A phenylalanine near the end of the chain is the only aromatic residue in the site examined on the bacterial small ribosomal subunit protein bS18. It lies in a largely nonpolar loop, beside helices bearing lysine and arginine.

The target sequence was: MGRRKSCEFCAKGLDGVDYKDLKTLKKYITDRGKVLPRRITGNCAKHQRDITKAIKRARNMALLPFKID

The starting design, a 79-residue minibinder, was: SLEEEFKRLNQEIAKVYKENGYSESEIEKQYEQAKKAFYLLKKKFPKIKPRIARMAFNRTGSPEKALKFVEENKKEYLP

Folding the sequences together gives this model.
Amino acid sequence: MGRRKSCEFCAKGLDGVDYKDLKTLKKYITDRGKVLPRRITGNCAKHQRDITKAIKRARNMALLPFKID
Amino acid sequence: SLEEEFKRLNQEIAKVYKENGYSESEIEKQYEQAKKAFYLLKKKFPKIKPRIARMAFNRTGSPEKALKFVEENKKEYLP
């Protein structure tokens, strides 16, 4: 086993997170819609902030359904 | 009107859901429940913003729970 997950956004060279990309967002929320902590996601601090903002925005814009999947 | 705004909002949400692989059946089912939530909320809070009604449904999963959610958070979501 490796030590911990690395940030997938850094590995892909992505600069930000699209709040309409619900498939990506759901990878970082629980079944109840809570944002997973950085220790679980493995994201760097910058991309963790980006994904957190995107999730909150998607929720506020009424895009995130109840019980993801 | 609020009804027309709600309809337009849900058409845009449906487009995003389709782009993300949700089935037409699930999209329609969610819309029917969200519409029930909207009318329950509008009956009690006539100036409810359509986006707030849909968001309350999305966060709670049912029309009745959406109503309770807004009632408990009036200052945040109502004018």

All structures and outcomes described here were computed rather than measured, and real binding may differ. Each candidate was made from, and compared with, the best design so far, termed the template.

In the starting model, I13, V16 and Y17 on binder helix 1 covered a patch around target L22, A62 and L63, while binder N20 hydrogen-bonded to the backbone of target K20, L22 and K23. From binder helix 3, R54 and M55 rested against target A62, and N58 hydrogen-bonded to the backbone of the target loop.

The first candidate, Y17F in helix 1, was strongly disfavored by the calculation. The tyrosine had lain against target L22, L63 and P65 and formed a hydrogen bond to the L63 backbone. Phenylalanine retains the ring without the hydroxyl, and the variant could not be placed reliably on the target, suggesting that this bond helped to position the helix.

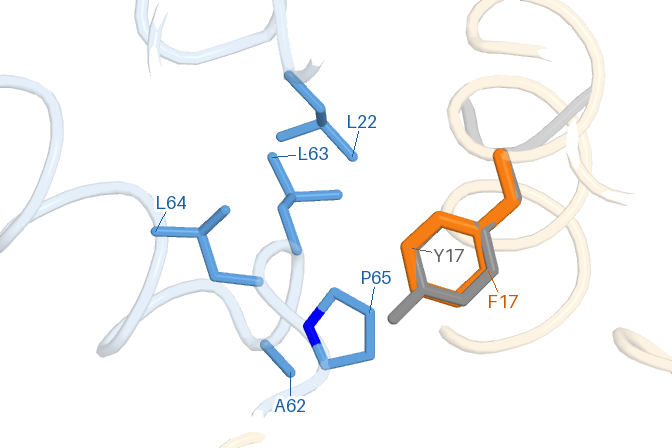
Binder Y17F near target L22, L63 and P65, with the old side chain in gray, the new one in orange and target residues in blue. These views use one predicted model apiece and draw its polar contacts as dashes; the discussion ignores those that don't recur across predictions.

Y17F+R54Q was also heavily disfavored. Besides removing the hydroxyl, it replaced the helix 3 arginine that had rested on target A62 with a shorter, neutral side chain. No dependable complex emerged, and since Y17F alone had the same effect, the contribution of R54Q remained unknown.

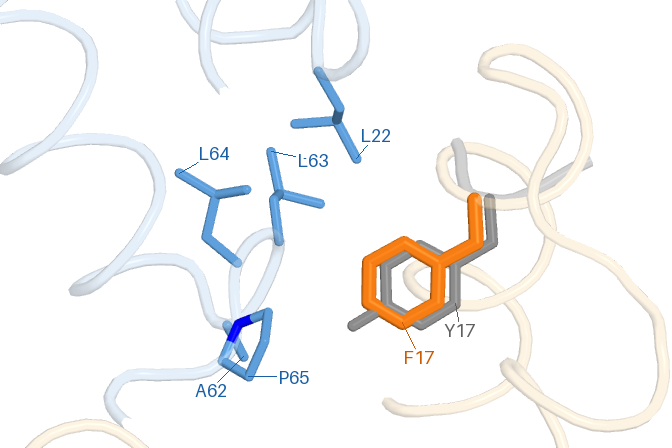
Binder Y17F, from Y17F+R54Q, beside target L22 and A62 to P65.

The calculation strongly disfavored Y22Q+G61F. Both positions lay in binder loops, where Y22 had grazed target P65 and D69, and G61 had grazed target F66. Neither replacement made a lasting contact, although binder M55 now reached F66. These small changes at the interface did not explain so large a decline.

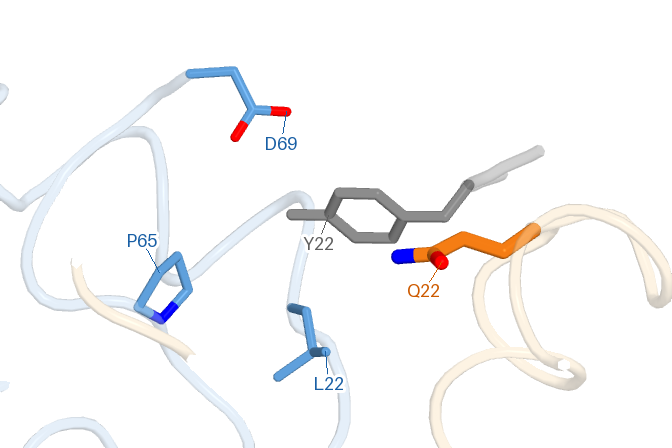
Binder Y22Q with target L22, P65 and D69.

Y22K, tested alone, was markedly disfavored as well. With lysine in place of the lightly contacting tyrosine, the binder's position became uncertain. The ring may have supported the binder's own loop, or an added positive charge may have suited this basic target poorly.

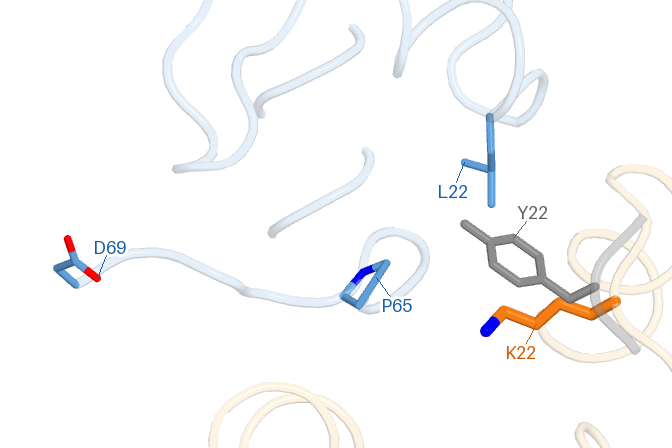
Binder Y22K with target L22, P65 and D69.

Q30N, in helix 2, was favored by the calculation. The glutamine had made no persistent contact, whereas the asparagine lay against target F66 and hydrogen-bonded to the backbone of target K67. Being one methylene shorter, it presumably held its amide at a better distance from the loop. Elsewhere, binder F57 gained contact with K67, and binder R59 exchanged one like-charged neighbor, target R59, for another, target R32. This candidate became the template.

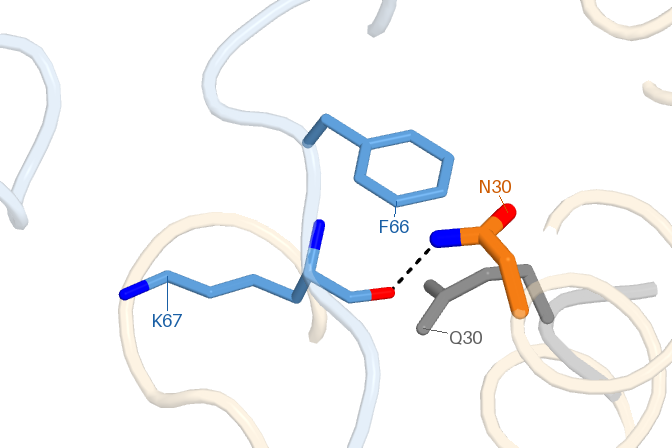
Binder Q30N beside target F66 and K67.

Against the new template, L9A+N30E was strongly disfavored. Binder L9, in helix 1, had only brushed target M61, while N30 had engaged target F66 and K67. The variant adopted no well-defined position. A glutamate side chain cannot donate a hydrogen bond as asparagine can, but trimming the leucine might equally have loosened the binder's fold, and the two effects were not separated.

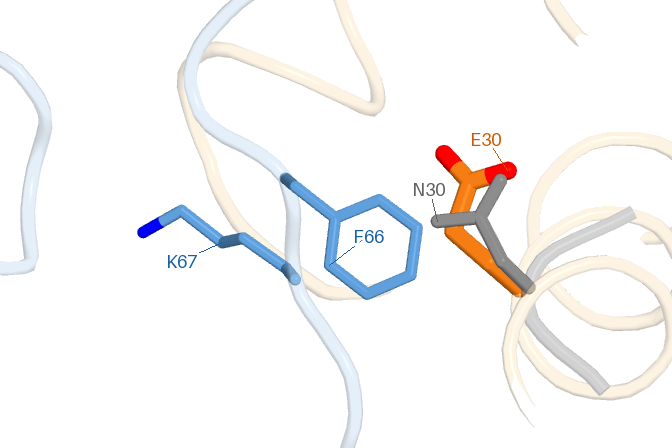
Binder N30E beside target F66 and K67.

The helix 1 substitution I13D was disfavored by a wide margin. Isoleucine had nestled against target A62 and L63, and with aspartate the model found no convincing arrangement. The likely cost was that of removing a charged group from water to face two nonpolar side chains.

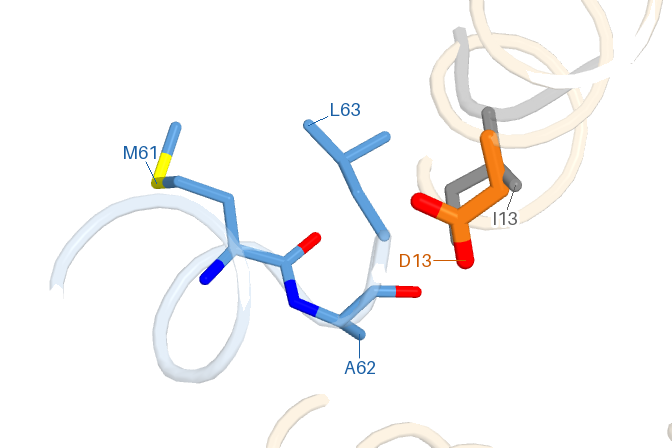
Binder I13D, laid onto the earlier design's pose, with target M61, A62 and L63.

Y17F, now in the presence of N30, was again strongly disfavored. This time a complex could be examined: the ring still touched target L22 and F66, but both the hydrogen bond and the nonpolar contact with L63 were gone. Binder N30 also lost its hold on target F66 and K67, and binder K29 left target I68. The hydroxyl therefore appeared to keep the target loop aligned for helix 2 as well.

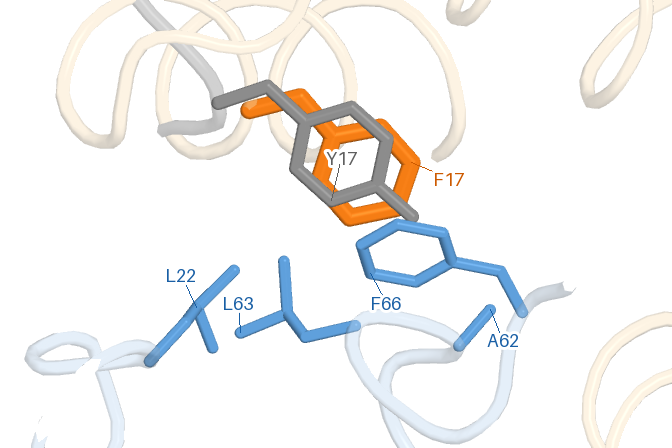
Binder Y17F among target L22, A62, L63 and F66.

The calculation heavily disfavored I13L+N58D. Binder I13 had contacted target A62 and L63, while N58 had bonded to the A62 backbone and leaned on target L64. No reliable placement remained. Aspartate cannot donate a hydrogen bond to a backbone carbonyl, which offered one explanation, although the different branching of leucine may also have contributed.

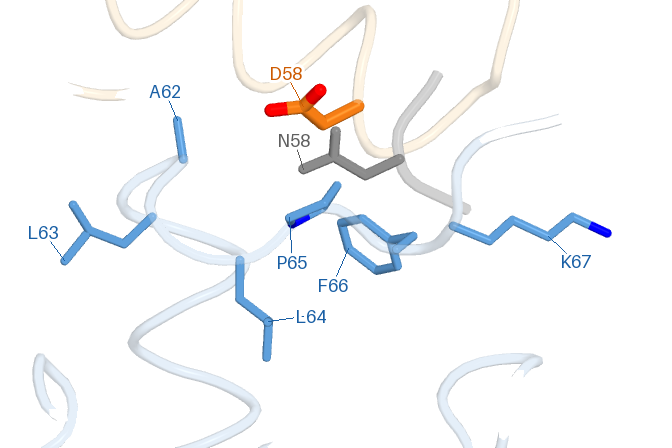
Binder N58D along the target loop from A62 to K67.

V16Y was likewise strongly disfavored. The valine of helix 1 had fitted among target K20, L22 and L63, and the tyrosine variant could not be positioned with confidence. Its ring was probably too large for that space.

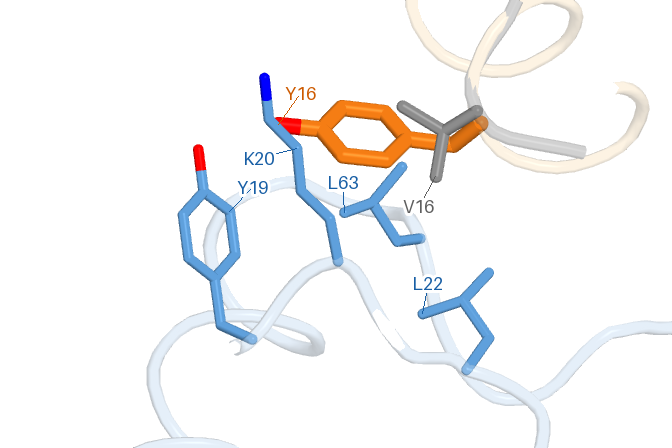
Binder V16Y, laid onto the earlier design's pose, with target Y19, K20, L22 and L63.

The calculation favored Q33L+I52A. In helix 2, a glutamine without a stable partner gave way to a leucine resting against target I68, a natural pairing of aliphatic side chains. Position 52, in helix 3, made no sustained target contact before or after. Binder M55 gained contact with target N60, while binder E26 largely withdrew from I68. The leucine was the more visible explanation, but neither substitution was tested alone. Both joined Q30N in the template.

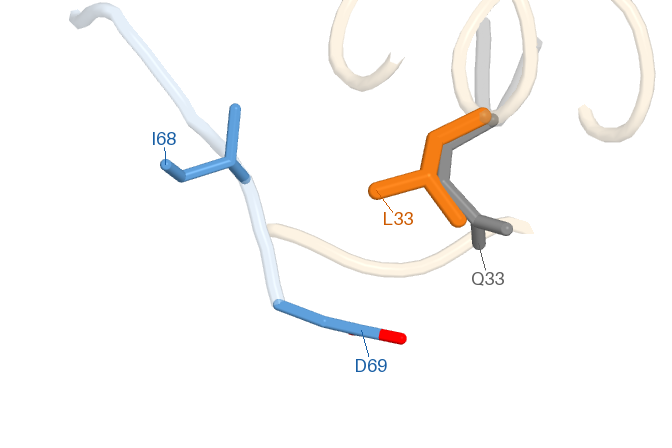
Binder Q33L next to target I68 and D69.

L33Y+G61E was sharply disfavored. The tyrosine kept the leucine's contact with target I68 and extended to D69. The glutamate, replacing a loop glycine that had only skimmed target K67 and D69, formed a salt bridge with target R32. These apparent gains did not account for the result. Both candidates that replaced G61 fared poorly, so the loop may have needed glycine's flexibility, but each carried a second substitution.

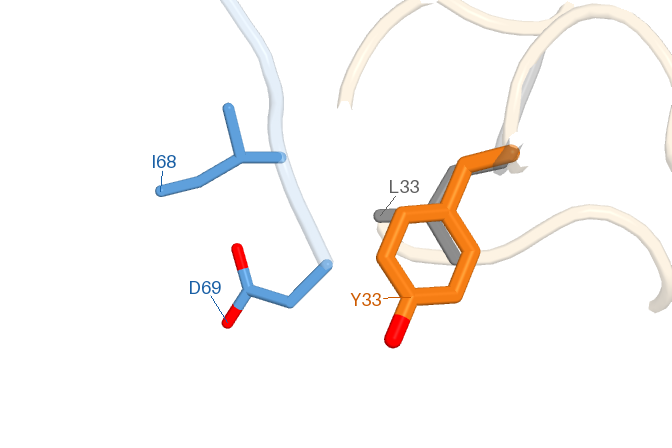
Binder L33Y next to target I68 and D69.

For V16I+E26Y, the calculation was again strongly unfavorable. Isoleucine preserved the valine's contacts with target K20, L22 and L63, and the helix 2 tyrosine settled against target I68, which the glutamate had scarcely reached. Hydrogen bonds appeared between binder Y22 and target K26, and between the backbones of binder N58 and target F66. However, binder Y17 and Y22 both lost contact with F66, as did binder K29 with I68. These losses may have outweighed the new bonds, though they could not be assigned to either substitution.

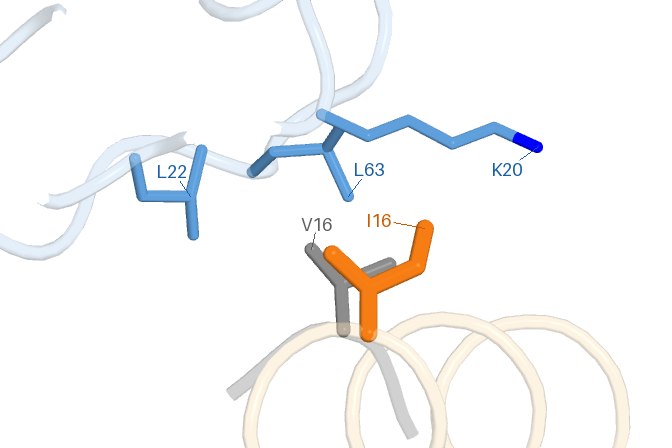
Binder V16I among target K20, L22 and L63.

N58K, in helix 3, was greatly disfavored. The asparagine had bonded to the backbone of target A62 and touched L64, and the lysine variant gave no trustworthy complex. Although lysine can donate hydrogen bonds, its length and charge probably suited this close approach less well than a compact, neutral amide.

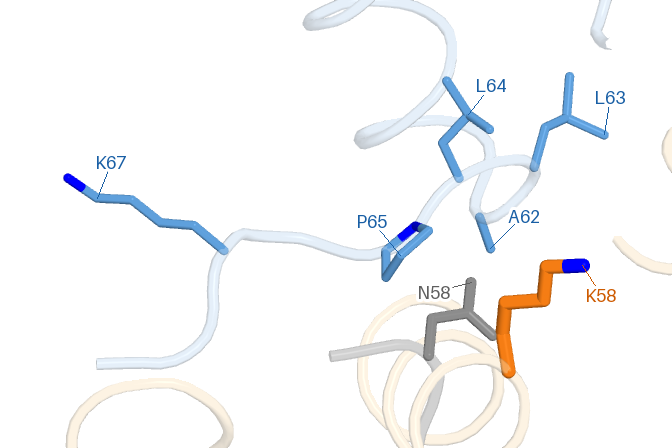
Binder N58K with target A62 to P65 and K67.

The calculation also disfavored Y17L by a large margin. Leucine offered neither the ring that had met target L22, L63 and F66 nor the hydroxyl for the L63 backbone, and the binding mode was left unresolved. Together with Y17F, this implied that nonpolar character alone was insufficient here.

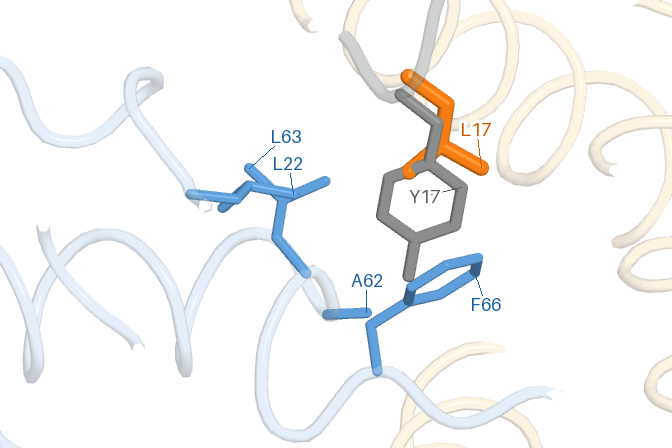
Binder Y17L among target L22, A62, L63 and F66.

K29R, in helix 2, was essentially neutral in the calculation, and the template was retained. Arginine lay against target I68 just as lysine had, presumably because both provide a long aliphatic stem ending in a positive charge.

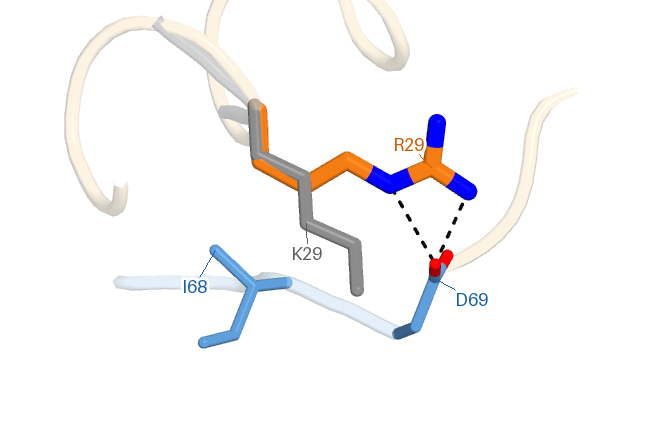
Binder K29R next to target I68 and D69.

The best design overall carried Q30N+Q33L+I52A. It was strongly favored over the starting design, and its interface was predicted with confidence.

Its sequence was: SLEEEFKRLNQEIAKVYKENGYSESEIEKNYELAKKAFYLLKKKFPKIKPRAARMAFNRTGSPEKALKFVEENKKEYLP

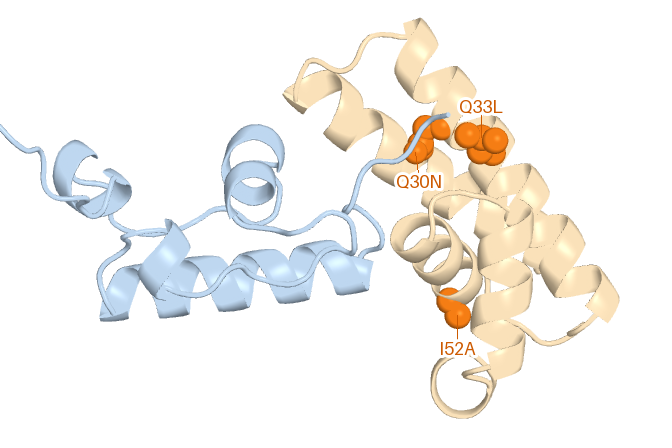
The whole final complex, with the target in pale blue, the binder in pale orange and side chains that differ from the start as orange spheres.

Taken together, the predictions favored a binder that covered the nonpolar side chains of target L22 and the A62 to I68 loop while hydrogen-bonding to the neighboring backbone. On binder helix 1, this meant an aliphatic residue such as isoleucine at 13, a compact valine at 16 and a tyrosine at 17, with its hydroxyl reaching the backbone of target L63. Binder N20 supplied further backbone bonds but was never varied. On helix 2, the preferred design placed a short amide at 30 against target F66 and K67, and a leucine at 33, introduced together with A52, against target I68, while lysine and arginine served about equally at 29. On helix 3, asparagine was preferred at 58, alongside the contacts of R54 and M55 with target A62.

The predictions argued against a negative charge at binder position 13, a large ring at 16, loss of the hydroxyl at 17, and lysine at 22 or 58. Less certainly, because they came in pairs, they argued against acidic residues at 30 or 58 and against replacing binder G61. Added contacts, even a salt bridge, did not ensure a better prediction, and candidates that lost side-chain contacts around target F66 were disfavored.